Biochemist: The target is a PPOX class F420-dependent oxidoreductase from Actinomycetota: MAISDDARTLLEQPLFASLATIGPDGHPQVTVVWLHVEGDHVVFNTAEGRAKHRNMAADPRVTILLLDPANGYRYAELRGTVAMTTEGGDAGIDALAQKYLGTDYPFQRDGEVRVQCLMSIDSEHWMG

The starting nanobody, numbered sequentially rather than by an antibody scheme, is: QVQLVESGGGSVQAGGSLRLSCAASGKIYGILVSGWFRQAPGKEREGVAALLMVDGITYYADSVKGRFTVSLDNAKNTVYLQMNSLKPEDTALYYCAAYVTILDSSGRAKVELYWGQGTQVTVSA

Here is the predicted structure of the unmutated complex.
Amino acid sequence: MAISDDARTLLEQPLFASLATIGPDGHPQVTVVWLHVEGDHVVFNTAEGRAKHRNMAADPRVTILLLDPANGYRYAELRGTVAMTTEGGDAGIDALAQKYLGTDYPFQRDGEVRVQCLMSIDSEHWMG
Amino acid sequence: QVQLVESGGGSVQAGGSLRLSCAASGKIYGILVSGWFRQAPGKEREGVAALLMVDGITYYADSVKGRFTVSLDNAKNTVYLQMNSLKPEDTALYYCAAYVTILDSSGRAKVELYWGQGTQVTVSA
């Protein structure tokens, strides 16, 4: 589905977004991610071997919480599914680093494989 | 306004240890990256150690790996650099730097890079 204007206003900012993934025992795992928008997809990046990467490979359903940084009572829950690819993974983390730090990503490790994550939105729910 | 203030510098003999502190003050809504840089006279500033808060990843320059440890105390908004087994070539002015999320006047988040004023470390043979 299309991303609402209100959600885009939050997503354009360099926010600390909460990403929930489904762990192997069904227990949710929540981590902080950098994200941006490409068309109607929420885009983030991870690396092979991370717990969130394994979780999303086994079950692509994810939830993102977007908090308004000026008002903790205003937030959006975005639910959807993620498609992952290593193609363009380095360019993807560099694009996020440009948004958040103003520079290319300076922390890539030897042998690390970056993974682009494209989230399609199934539902959007607002509080506040 | 956000300010970074370093402390803990000084003189030490080779083989000794020092712990640098970088205290962040002001209205901070998040720290994305914090790190330490150093500059010896007549040389370019070089990165020493960094901590990426999103992934918990640490980075160390090859020249300090195994000797230096970067850490963060979130409760005190303070970044530390523990420097062990110091060598004369570690002599430099040490700066902390941080990418910090603040809110602008319209309540929108933005990230800015802040630098401390530096603290001198001198290691004698």

Where does it sit?

Structural biologist: Mostly on target loops, covering hydrophobic P14, F16, W34, P69 and F107 and helical L101, with charged E12 and R50 nearby. Every structure and outcome here is computed, not measured. Each variant is compared with the incumbent, the best design so far.

Biochemist: What does D55W/T101V/G107L do?

Structural biologist: It is predicted to be deleterious. Originally, CDR2's D55 forms a salt bridge with target R50, while CDR3's T101 and G107 graze the target. Tryptophan cannot keep that charge pairing, but the variant has no reliable pose, so the cause is unclear.

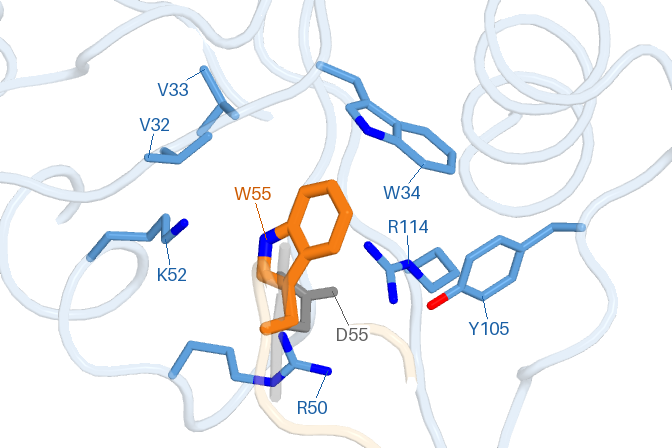
D55W overlaid on the earlier pose near target W34, R50 and Y105, with the old side chain gray, the new orange and the target blue. In every panel, a dashed line is a polar contact in that particular model; the discussion ignores those that don't recur across predictions.

Biochemist: And L52V/L103I/A109L?

Structural biologist: The prediction is deleterious. In CDR2, L52 lies against target W34, Y105 and F107; the shorter valine reaches only F107. In CDR3, I103 still touches target P69, and L109 adds packing on target Q13, P14 and L15. The lost aromatic contacts may matter, though no substitution is isolated.

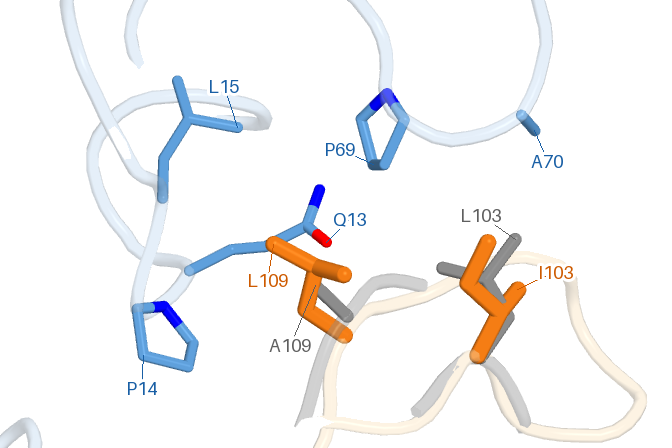
A109L and L103I beside target Q13, P14, L15 and P69.

Biochemist: What about T101R alone?

Structural biologist: It is predicted to be deleterious. The threonine only brushes target F16, and with arginine the complex cannot be placed confidently, so contacts offer no explanation.

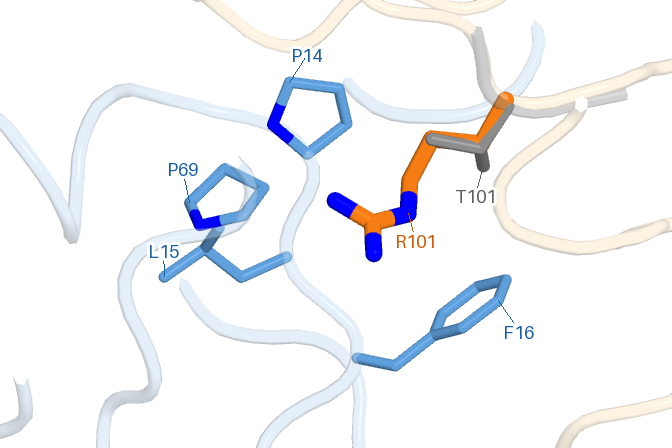
T101R near target P14 and F16.

Biochemist: How does V33Y/Y99I/R108N fare?

Structural biologist: Strongly deleterious, by prediction. CDR1's V33 and CDR3's Y99 both rest on target L101, and binder R108 pairs with target E12. Tyrosine might crowd the interface and asparagine removes a charge, but no dependable pose emerges.

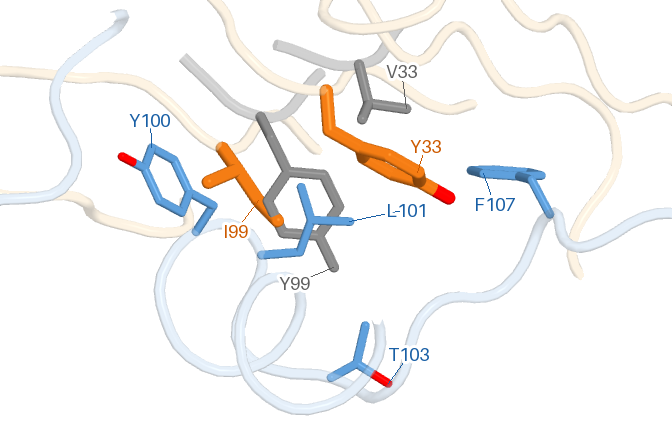
V33Y and Y99I near target L101 and F107.

Biochemist: And V54M?

Structural biologist: It is predicted to be beneficial. This CDR2 valine touches target V33 and W34; methionine keeps both and also reaches target V32. Its longer, flexible side chain probably covers the hydrophobic patch better. This variant becomes the incumbent.

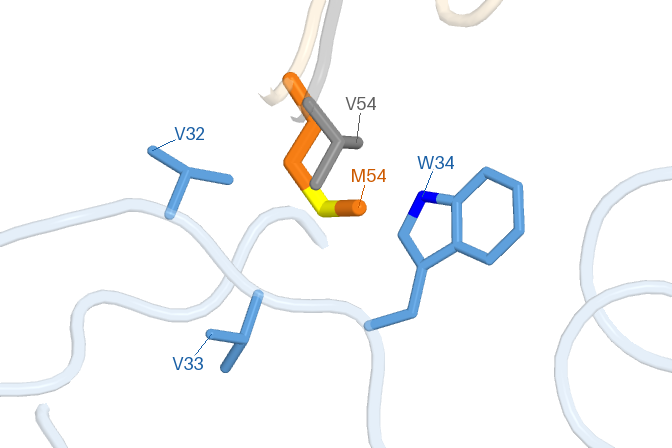
V54M beside target V32, V33 and W34.

Biochemist: What happens with Y59I/Y99D/L103W?

Structural biologist: A strongly deleterious effect is predicted. CDR2's Y59 packs against target F107 and hydrogen-bonds to its backbone, a bond isoleucine's side chain cannot make. The variant also puts an acid beside target L101 and a bulky ring beside target P69. With its pose uncertain, any could be responsible.

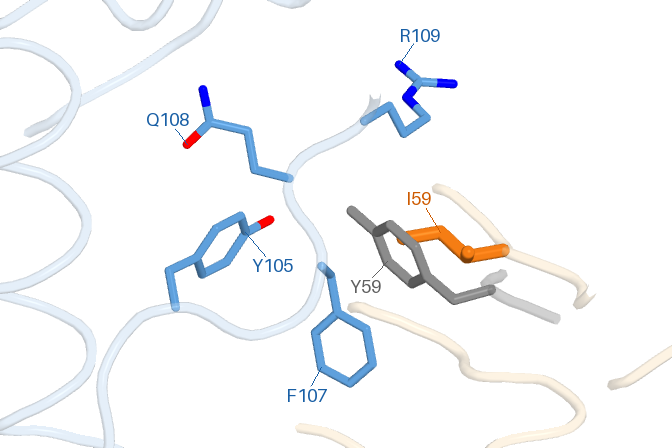
Y59I near target F107 and R109.

Biochemist: And Y99R?

Structural biologist: That is predicted to be deleterious. Arginine retains the tyrosine's packing on target L101 and adds a hydrogen bond to its backbone, so the contacts don't explain the decline.

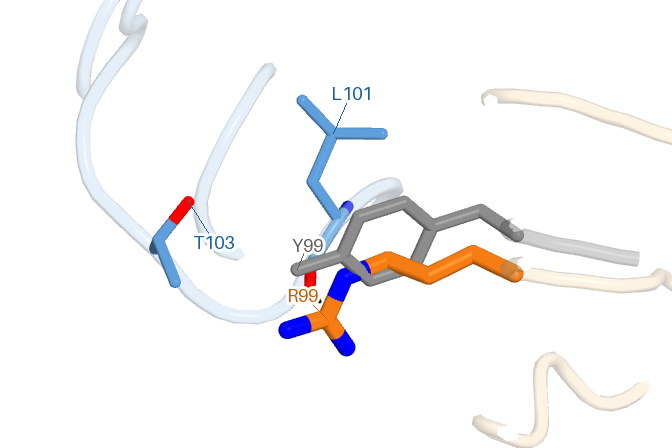
Y99R beside target L101 and T103.

Biochemist: What about A109Q?

Structural biologist: It is expected to be strongly deleterious. The alanine's backbone hydrogen-bonds to target Q13. A longer polar side chain may fit poorly so close to the target, though there is no trustworthy pose to confirm that.

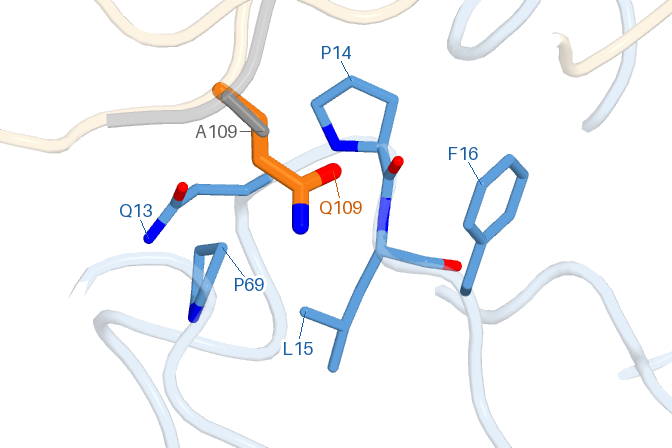
A109Q near target Q13, P14 and P69.

Biochemist: How about I31P/L32Y/D55E?

Structural biologist: The prediction is strongly deleterious. In CDR1, L32 nestles among target F16, W34, Y100 and L101, whereas tyrosine merely skims F16. Binder P31 gains packing on F16, and E55 keeps the salt bridge to target R50. Losing the leucine's fit is the likeliest cause, but it is not isolated.

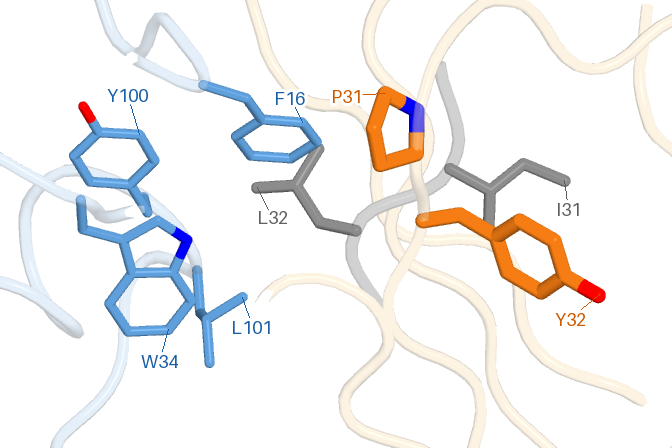
L32Y and I31P beside target F16, W34, Y100 and L101.

Biochemist: And D55N?

Structural biologist: It is predicted to be neutral, and the incumbent stays. The salt bridge to target R50 fades to a marginal contact, while binder I57 gains packing on target F107. Either the bridge contributes little here or the new packing compensates.

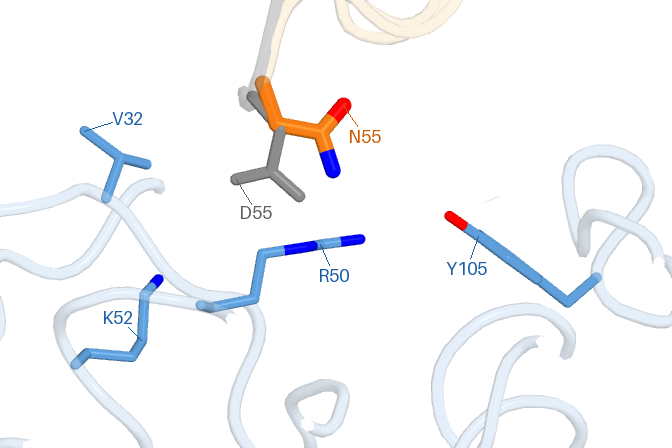
D55N near target R50 and Y105.

Biochemist: What does I31P/L52K/R108S do?

Structural biologist: It comes out as strongly deleterious in the prediction. Lysine brings charge where binder L52 meets target W34 and Y105, serine cannot form a salt bridge with target E12, and proline constrains CDR1. All are plausible costs, but the pose is unresolved.

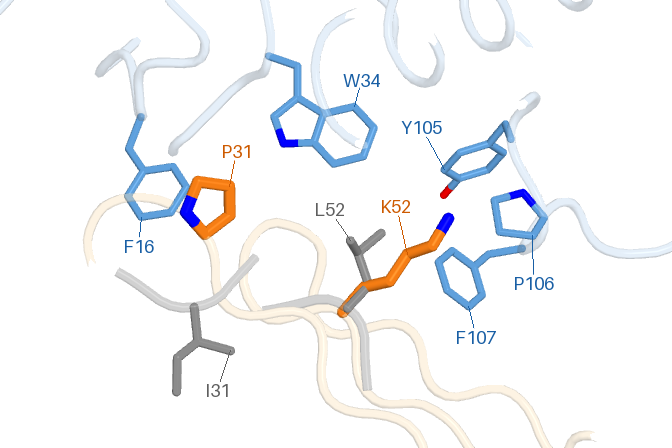
L52K and I31P overlaid on the earlier pose near target F16, W34 and Y105.

Biochemist: And Y99L?

Structural biologist: It is predicted to be deleterious. Leucine still contacts target L101, and binder A109 gains packing on target P14. Simply touching L101 seems insufficient, although the contacts don't reveal why.

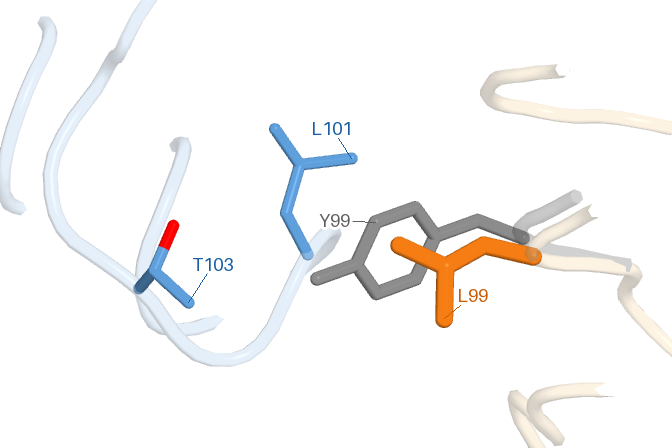
Y99L beside target L101 and T103.

Biochemist: What about V111M?

Structural biologist: A strongly deleterious change, as modelled. Both side chains pack on target P14 from CDR3, but binder D55 loses its salt bridge with target R50. Since D55N is tolerated, that loss may be a symptom of methionine shifting the nanobody rather than the cause.

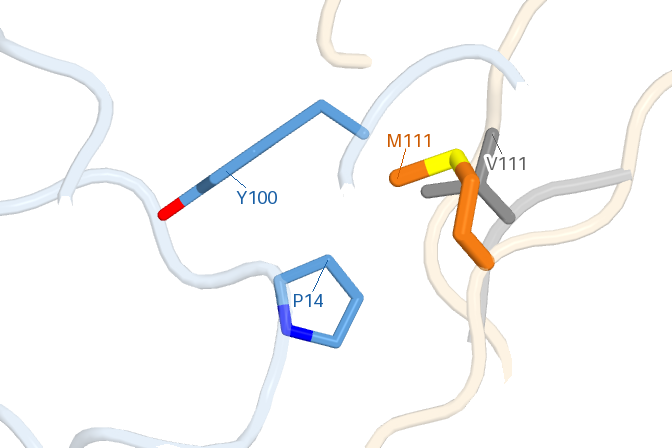
V111M near target P14 and Y100.

Biochemist: And A109G?

Structural biologist: The predicted effect is deleterious. The backbone bond to target Q13 survives, but binder L32 loses target W34 and binder M54 loses target V32. Glycine may loosen the loop; together with the glutamine and leucine variants, this suggests alanine's size suits the position.

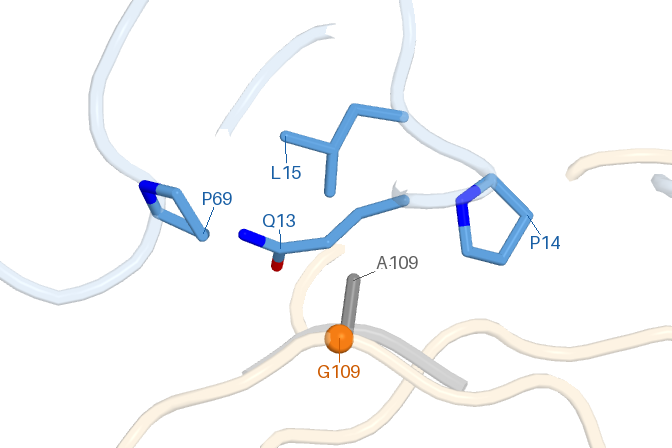
A109G beside target Q13, P14 and P69.

Biochemist: How does I57R fare?

Structural biologist: It is predicted to be beneficial. In the incumbent, this CDR2 isoleucine hardly reaches target R50 and R109. Arginine forms a salt bridge with target E112, hydrogen-bonds to the target F107 backbone and packs on F107 and R109. These gains apparently outweigh repulsion from target R50, R109 and R114, and the substitution is carried forward.

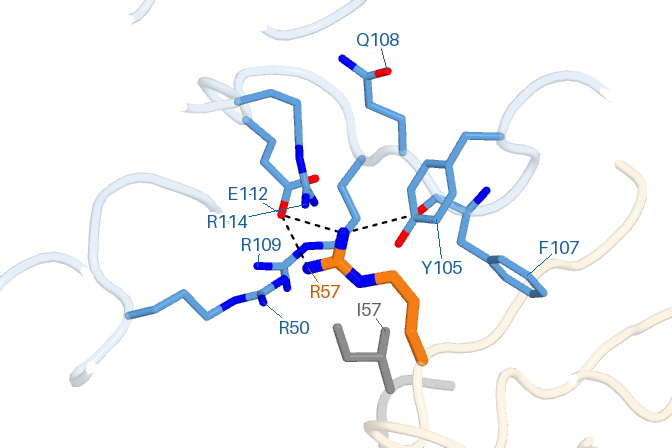
I57R among target R50, F107, R109, E112 and R114.

Biochemist: And D55E/Y99K/T101R?

Structural biologist: It is predicted to be strongly beneficial, and all are kept. Binder D55 now only grazes target R50; the longer glutamate forms salt bridges with target R50 and R114 and hydrogen-bonds to target Y105, despite target E112 nearby. Binder K99 trades packing on target L101 for a bond to its backbone. Binder R101, unlike the threonine, packs on target P14 and F16 and bonds to P14's backbone.

No single substitution can take the credit. T101R alone is predicted to be deleterious in the starting design, so its effect probably depends on the surrounding residues.

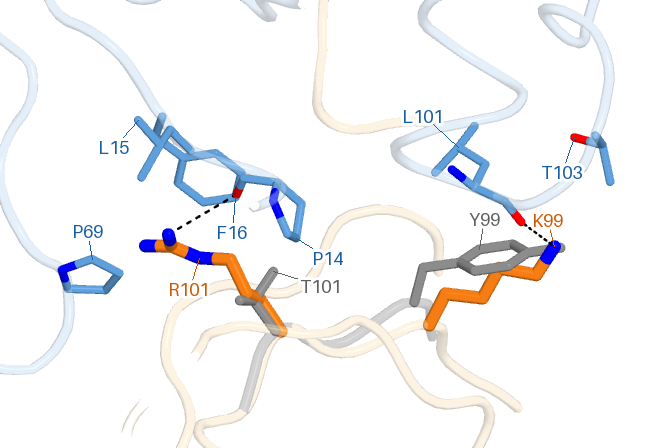
T101R and Y99K near target P14, F16 and L101.

Biochemist: Which design is best overall?

Structural biologist: That one, carrying V54M/D55E/I57R/Y99K/T101R. It has a confidently modelled interface and is predicted to improve greatly on the start: QVQLVESGGGSVQAGGSLRLSCAASGKIYGILVSGWFRQAPGKEREGVAALLMMEGRTYYADSVKGRFTVSLDNAKNTVYLQMNSLKPEDTALYYCAAKVRILDSSGRAKVELYWGQGTQVTVSA

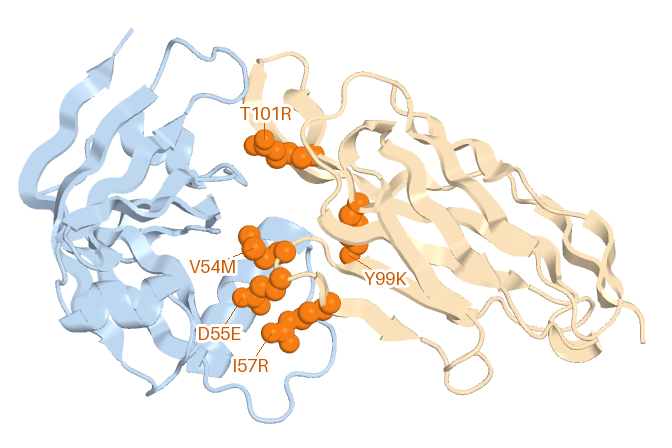
The final complex, with the target pale blue, the binder pale orange and side chains differing from the start as orange spheres.

Biochemist: So what does this target want from a binder?

Structural biologist: The predictions favor hydrophobic packing bordered by long charged side chains. The packing comes from binder L32 on target F16, Y100 and L101, binder L52 and Y59 around target F107, and binder M54 on target V33 and W34. Among the charges, binder R57 reaches target E112, binder E55 meets target R50 and R114, and binder R108 pairs with target E12. Binder K99 and R101 bond to exposed target backbone, but are supported only as a set with E55.

Near target Q13 and P14, the predictions favor compact binder A109 and V111, so avoid glutamine or glycine at 109 and methionine at 111. Replacing binder Y99 alone with leucine or arginine is also disfavored. Less certainly, since the evidence comes from combined substitutions, avoid aromatic bulk at binder 32 and 33, shortening or charging 52, and removing the charge at 108.